A phenylalanine stood out from the helical surface of the PTS system lactose-specific EIIA component, and a nanobody was modelled with its framework and loops gathered around that ring. None of the binders described here was made or assayed, and both their structures and their binding are predictions.

Target sequence: MTKDEITMLGFEIVAYAGEARSKLIEALEAAKKGDYDKAETLCQSANQSILEAHKAQTSLLQEEATGSDIAFSVTLMHGQDHLMTTLLLQDMMKHLIELYKRG

Starting nanobody, numbered sequentially rather than by an antibody scheme: QVQLQESGGGLVQPGGSLTLSCAASGYIHRILIEGWFRQAPGKENEGVAAIDAGDGDTTYADSVKGRFTISRDNAKDTVYLRMNSLKPEDTAIYYCASEILDEETGITRLYWGQGTQVTVSS

Backbone model:
């Protein structure tokens, strides 16, 4: 893949992981106010955004597995950082919402 | 608090040109990356063009390279997509997206516009 192709994948990962992160943060704000149904809906919507980010990441992994050269891109690194931190936040959501429920 | 509004879509004949704009409003600390996506009927959303707000570096999907140009007016917080030599396969809803850092909280958020329709037909 060329640097331009990798950078566009990076932009796509940034967009979808960022969308998911925005929804997860909004879910925490809803849970803080006691609106747990809204929080759950936002978490489910964030799952779809994460799926889209994974599709872009999978394309990169498939390209690397064929032995192709993968150019370095700061935008791709930025996208991967967002995806990984968003996945961590996603993993923590159930625990964080439970903490709000206990009050 | 930040809102993105696209404009400039419409119906155009093959070979024609359109310029889309996306104006950001609200309390904006620092825009990091902006760009355009498009979704054609029955297709997945795809990245079209991106611009780094810091250094102005641009990136394009192969399908639009040489025909589309992304640019930014920093004073107006507006990003543009100039589309030349339009083809029927460019028909889609075009969405702008902006990654914005709130420097006070350190939180980055991604904002989407609501979309503008571009239709290329003879």
């Amino acid at each position: 893949m060329t640097k331009d192709e990798i950078t566009m994948l990076g932009f796509e990962i940034v967009a979808y992981a960022g969308e998911a992160r925005s929804k997860l943060i909004e879910a925490l704000e809803a849970a803080k106010k006691g609106d747990y149904d809204k929080a759950e809906t936002l978490c489910q919507s964030a799952n779809q955004s994460i799926l889209e980010a994974h599709k872009a990441q999978t394309s990169l992994l498939q390209e690397e597995a064929t032995g192709s050269d993968i150019a370095f891109s700061v935008t791709l690194m930025h996208g991967q950082d967002h995806l990984m931190t968003t996945l961590l936040l996603q993993d923590m959501m159930k625990h964080l919402i439970e903490l709000y429920k206990r009050g | 608090q930040v809102q993105l509004q696209e404009s400039g879509g419409g119906l155009v004949q093959p070979g024609g040109s359109l310029t889309l704009s996306c104006a950001a409003s609200g309390y904006i600390h620092r825009i990091l990356i902006e760009g355009w996506f498009r979704q054609a009927p029955g297709k997945e959303n795809e990245g079209v063009a991106a611009i780094d707000a810091g250094d102005g570096d641009t990136t394009y999907a192969d399908s639009v390279k040489g025909r589309f140009t992304i640019s930014r007016d920093n004073a107006k917080d507006t990003v543009y997509l100039r589309m030349n030599s339009l083809k029927p396969e460019d028909t889609a809803i075009y969405y702008c997206a902006s990654e914005i850092l709130d420097e006070e909280t350190g939180i980055t958020r991604l904002y989407w516009g609501q979309g503008t329709q571009v239709t290329v037909s003879s």

The phenylalanine, target F11, met binder I33 of CDR1, F37 of the framework and A50 of CDR2. To one side, binder T59 lay against target D4, T7 and M8. To the other, CDR3 covered the target helix from V14 to I25 and reached across to H78 and H82.

In the first step, G35R was predicted to impair binding severely. Binder G35, in CDR1, had only grazed target F11, and with arginine there the complex could not be modelled reliably. The likely cause was a lack of room for a long, charged side chain beside the ring. Glycine stayed.

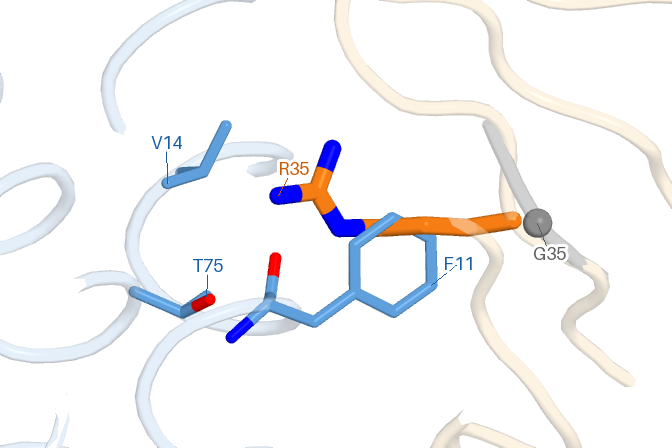
G35R is laid onto the earlier pose near target F11, V14 and T75, with the old side chain gray, the new one orange and target residues blue. Dashes in these pictures mark polar contacts in a single prediction; the description keeps to bonds found in a majority of the models.

The binder bearing A50Q/L110S was predicted to stick better than the starting design. Q50 reached target M8 as well as F11. In CDR3, serine gave up leucine's contact with target E19 but hydrogen-bonded to the backbone of V14, while its main chain bonded to that of G18. A small residue may have let the loop settle closer to the helix, although this step could not divide the credit. Both mutations were carried forward.

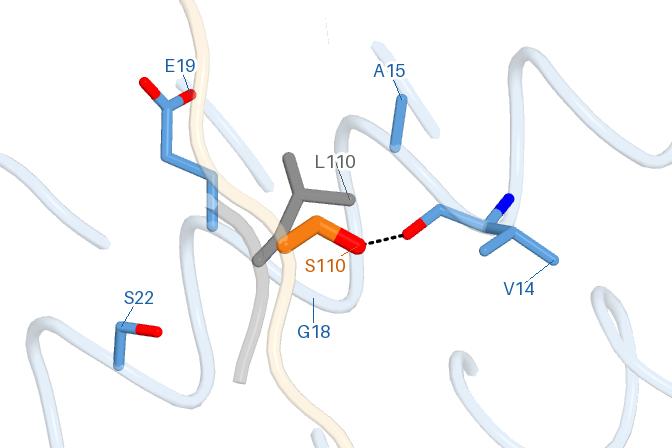
L110S is shown against target V14, A15, G18, E19 and S22.

With I107V, the binder was expected to bind about as tightly as the best design so far. Both side chains at this CDR3 position merely brushed target R21 and I25, so removing one carbon apparently cost little. Isoleucine was retained.

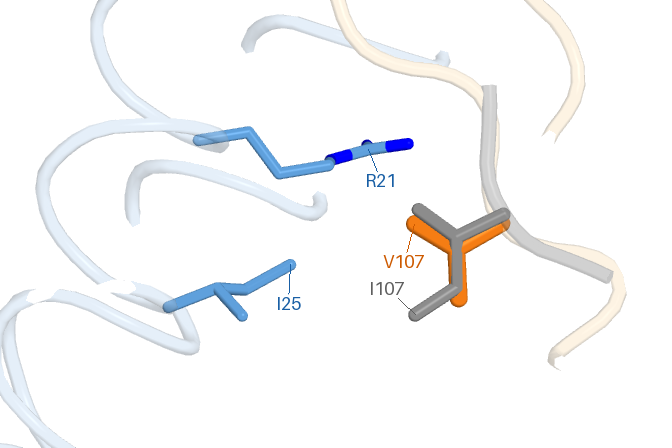
I107V is shown beside target R21 and I25.

The predicted consequence of S110N was weakened binding. Asparagine still touched target G18 but lost serine's hydrogen bonds to the V14 and G18 backbone, and binder T108 and W112 lost hydrogen bonds too. The larger group perhaps held the loop away from the helix, and serine was kept.

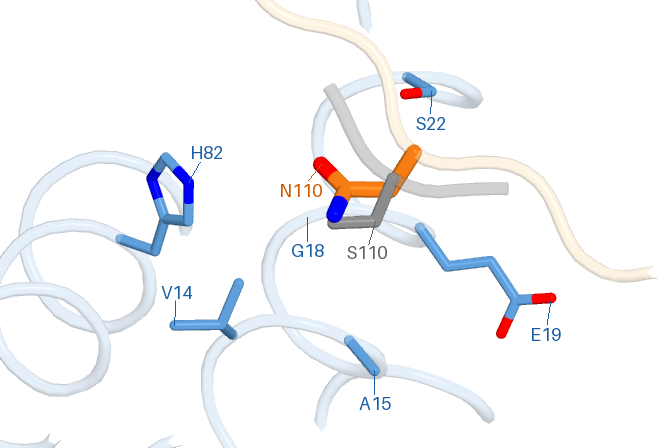
S110N is shown among target V14, A15, G18 and S22.

T59N/S110Y was computed to impair binding and was set aside. In CDR2, N59 gained a hydrogen bond to target D4 but lost threonine's packing against M8. Y110 covered target V14, A15 and G18 without serine's bonds to their backbone. This fitted a preference for a small residue at 110, although either mutation could have been responsible.

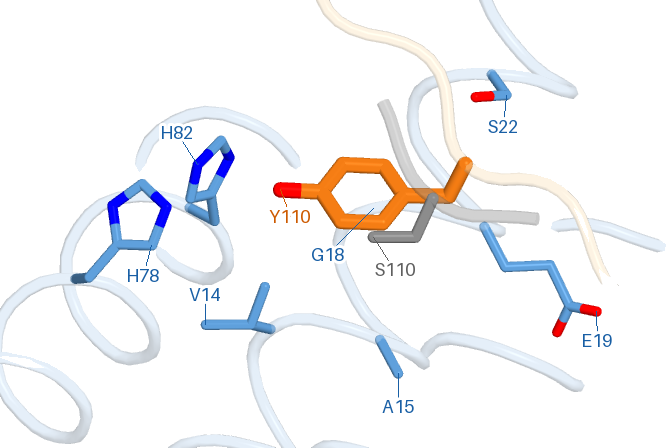
S110Y is shown with target V14, A15, G18, S22, H78 and H82.

The binder bearing T108D was predicted to hold the target better, and it became the best design so far. This CDR3 residue kept its backbone hydrogen bond with target R21 and now rested against H82, to which threonine had hydrogen-bonded. The contacts alone did not explain the gain, though a negative charge plausibly suited a neighborhood of arginine and histidine.

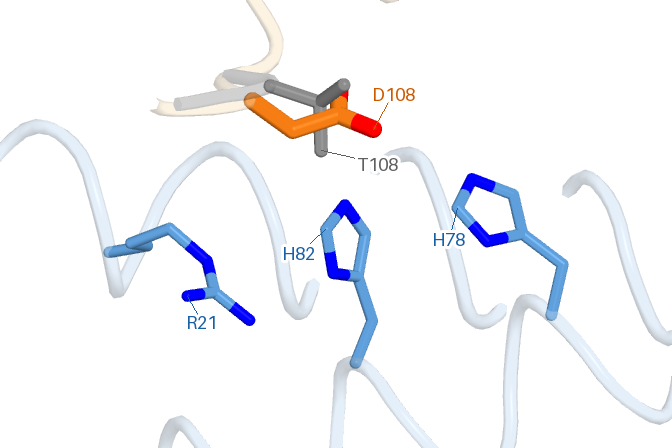
T108D is shown near target R21, H78 and H82.

With E99Y/I107V, the binder was expected to bind far less tightly. In CDR3, Y99 still met target V14 but lost glutamate's packing and hydrogen bond with H78, and binder D108 lost its packing against H82. Residue 107 switched from target I25 to R21. Since I107V had earlier made little difference, tyrosine was the likelier cause. Neither mutation was kept.

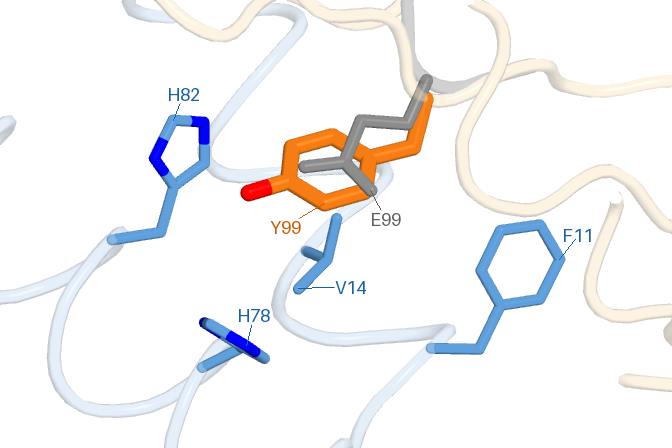
E99Y is shown among target F11, V14, H78 and H82.

The computed consequence of G35A was weaker binding. The added methyl group pressed on target F11, but binder Q50 lost contact with that ring, F37 with target A15, and T59 with target T7. Even this small addition seemed to unseat its neighbors, so glycine remained.

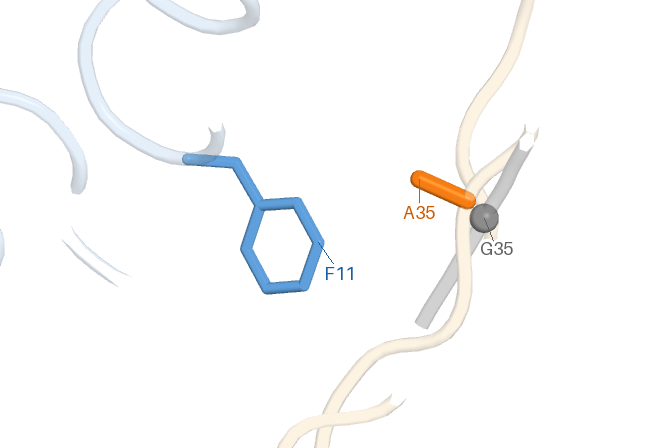
G35A is shown next to target F11.

G35P/R109K was expected to impair binding greatly, and the pair was dropped. Like alanine, proline leaned on target F11 while binder T59 lost target T7. In CDR3, lysine preserved arginine's contacts with target S22 and I25. Suspicion therefore fell mainly on proline, which adds bulk and restricts the backbone, though it was not tried alone.

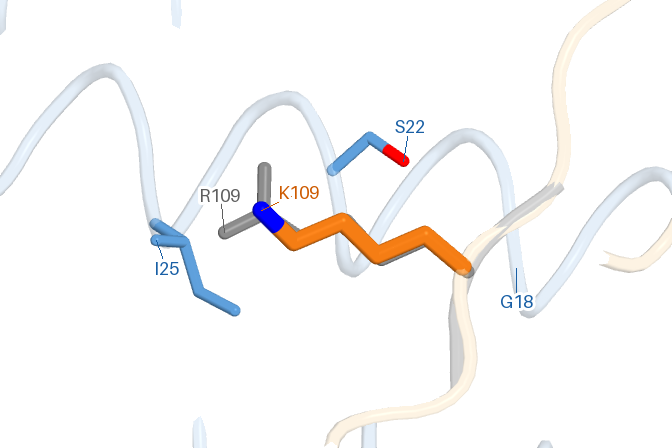
R109K is shown beside target G18, S22 and I25.

The binder bearing I33E/Q50T was predicted to stick about as well as the best design so far. Both new side chains still lay against target F11, although threonine no longer reached M8 and some packing elsewhere lapsed. The carbon stem of glutamate may have stood in for isoleucine at the ring. The pair was not adopted.

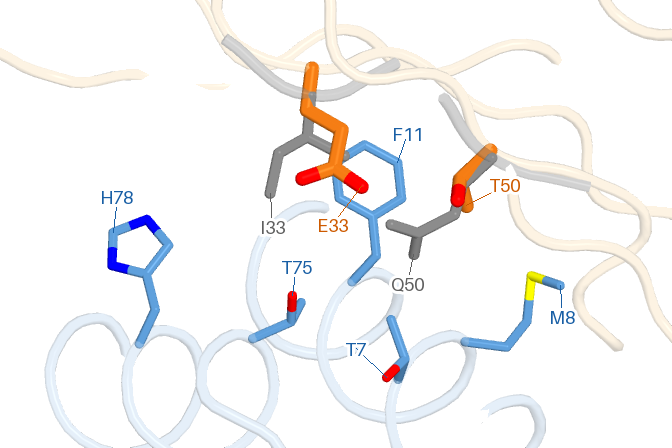
I33E/Q50T is shown with target T7, M8, F11, T75 and H78.

With Q50A, the binder was expected to bind more tightly, and this return to the original residue was kept. Alanine gave up target M8 but stayed on F11, while binder G47 regained a backbone hydrogen bond to target E12 and K65 packed against target D4. The shorter side chain presumably let the framework sit better. In hindsight, L110S was the likelier source of the gain in the second step.

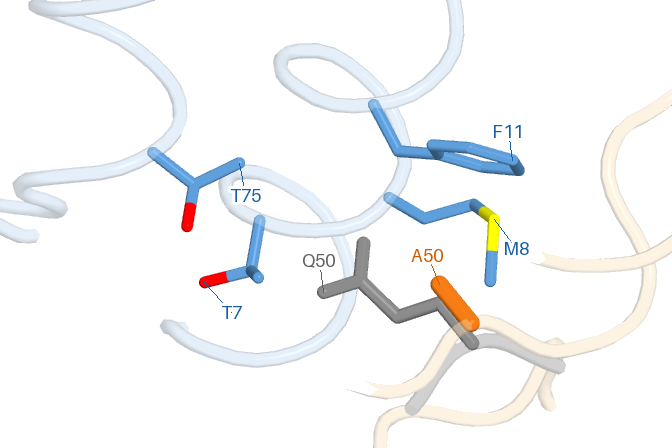
Q50A is shown near target T7, M8, F11 and T75.

The modelled consequence of E99Q was greatly weakened binding. Glutamine kept the packing against target V14 and H78 and a hydrogen bond to H78, and only the packing of binder D108 on target H82 disappeared. So small a change in contacts hardly explained the loss. Because glutamine has nearly the shape of glutamate but, like tyrosine, is neutral, the negative charge appeared to matter. E99 stayed.

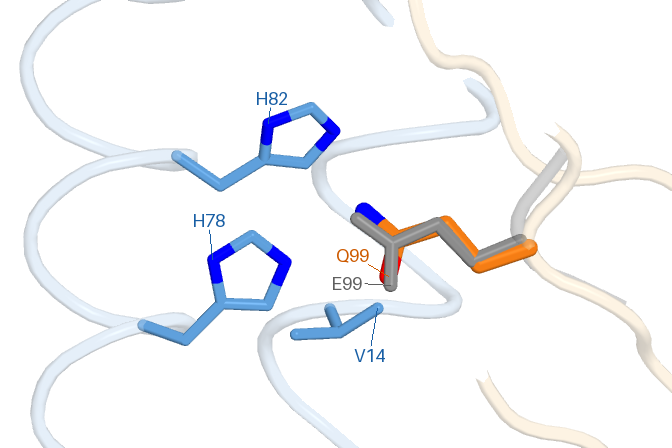
E99Q is shown with target V14, H78 and H82.

E34M/A97F was predicted to impair binding severely. In CDR1, methionine lost glutamate's glancing contact with target F11. At the base of CDR3, phenylalanine bore on target F11 and A15, which alanine had scarcely reached. Several hydrogen bonds formed elsewhere, but binder W112 lost its bond to the A15 backbone. Crowding near F11 was a plausible, unproven cause, and both mutations were discarded.

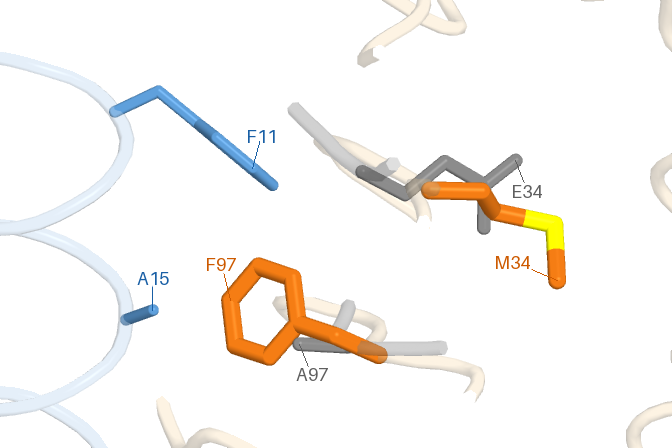
E34M/A97F is shown beside target F11 and A15.

The binder bearing D108E/R109V was computed to hold on about as well as the best design so far. E108 kept the negative charge and added a hydrogen bond to target H82, while V109 retained target R21 and S22 but no longer reached I25. Binder G47 and S110 each lost a backbone hydrogen bond. Gains and losses may have cancelled, and neither mutation was taken up at this step.

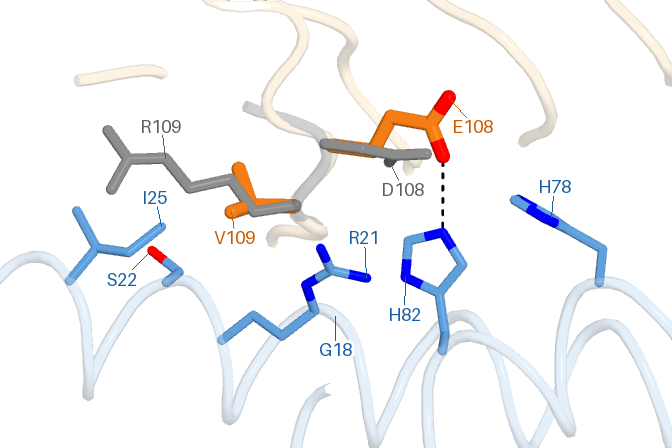
D108E/R109V is shown with target R21, S22, I25 and H82.

With E34S, the binder was expected to bind about as tightly as before. Serine, like glutamate, only skimmed target F11, which suggested that the charge here contributed little to recognition. The best design so far was unchanged.

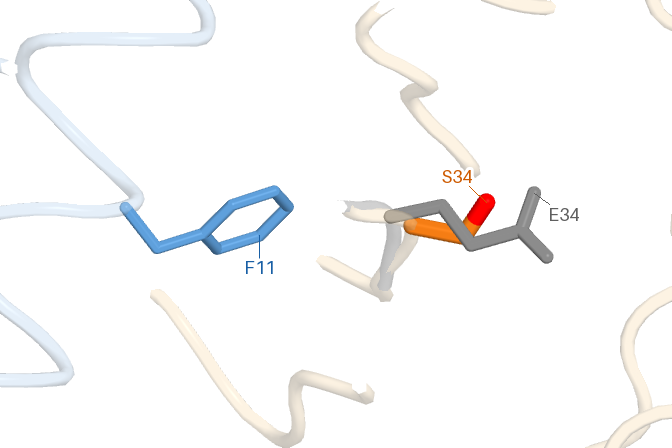
E34S is shown near target F11.

The predicted consequence of A50G was weakened binding. Without its methyl group, binder residue 50 lost its hold on target F11 and only grazed M8. Alanine was kept, apparently being large enough to touch the ring without the excess length of glutamine.

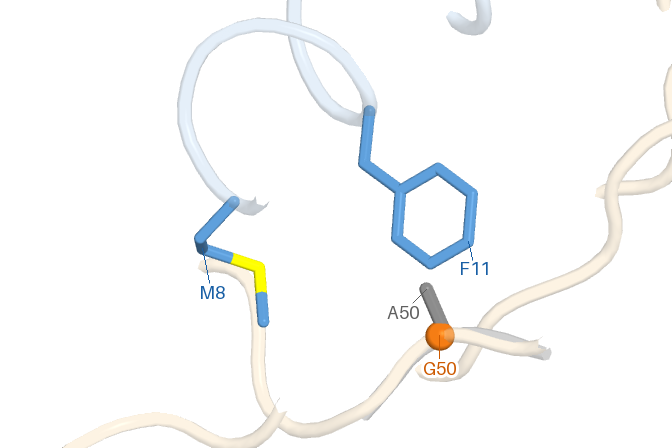
A50G is shown beside target M8 and F11.

E34S/R109V was predicted to improve binding, and both mutations were kept. S34 remained at the fringe of target F11, V109 touched target R21 and S22 but not I25, and binder S110 lost a backbone hydrogen bond to S22. These contacts did not explain the gain. As E34S alone had changed little, valine seemed to help in this setting, perhaps by removing a positive charge near target R21, although it had brought no net benefit alongside D108E.

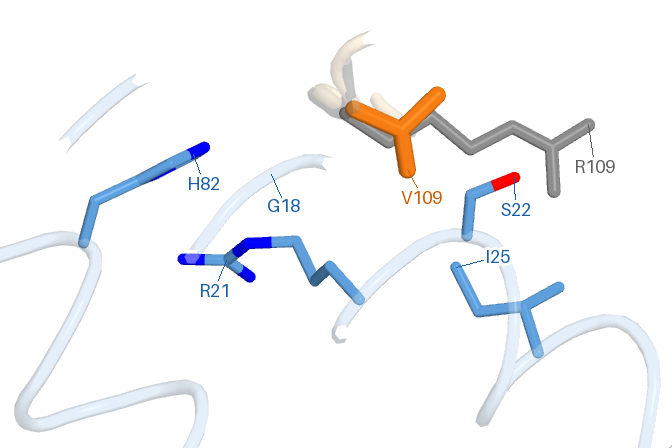
R109V is shown with target G18, R21, S22, I25 and H82.

That step gave the best design overall, which differed from the start by E34S/T108D/R109V/L110S. It was predicted to bind far better than the starting nanobody, through a confidently modelled interface.

Final sequence: QVQLQESGGGLVQPGGSLTLSCAASGYIHRILISGWFRQAPGKENEGVAAIDAGDGDTTYADSVKGRFTISRDNAKDTVYLRMNSLKPEDTAIYYCASEILDEETGIDVSYWGQGTQVTVSS

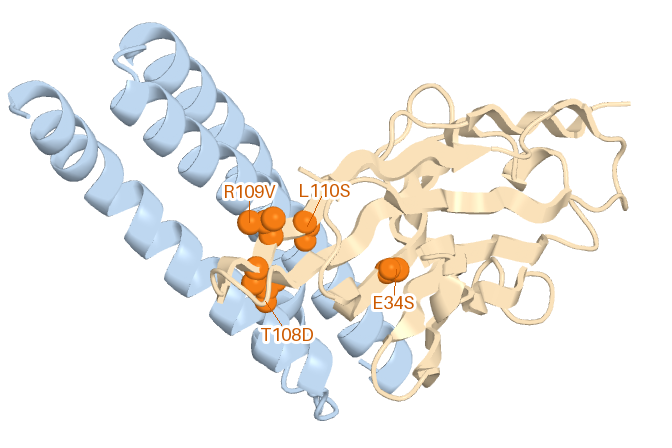
The final complex is shown with the target pale blue, the binder pale orange and the side chains that differ from the start as orange spheres.

The predictions favored a close but uncrowded fit around target F11, with binder I33, F37 and a small A50 touching the ring and glycine at 35 leaving it room. Near target H78, H82 and R21 they favored acidic side chains, above all glutamate at binder position 99, supported by aspartate at 108. Neutral valine suited 109 when paired with S34. Against the target helix at V14, A15 and G18, they favored serine at 110, small and able to hydrogen-bond to the backbone. Binder T59, K65 and W112 supplied flanking contacts, though none was varied alone. The changes to avoid were any added bulk at 35, loss of the charge at 99, removal of the methyl group at 50, a larger residue at 110 and, less certainly, an aromatic ring at 97.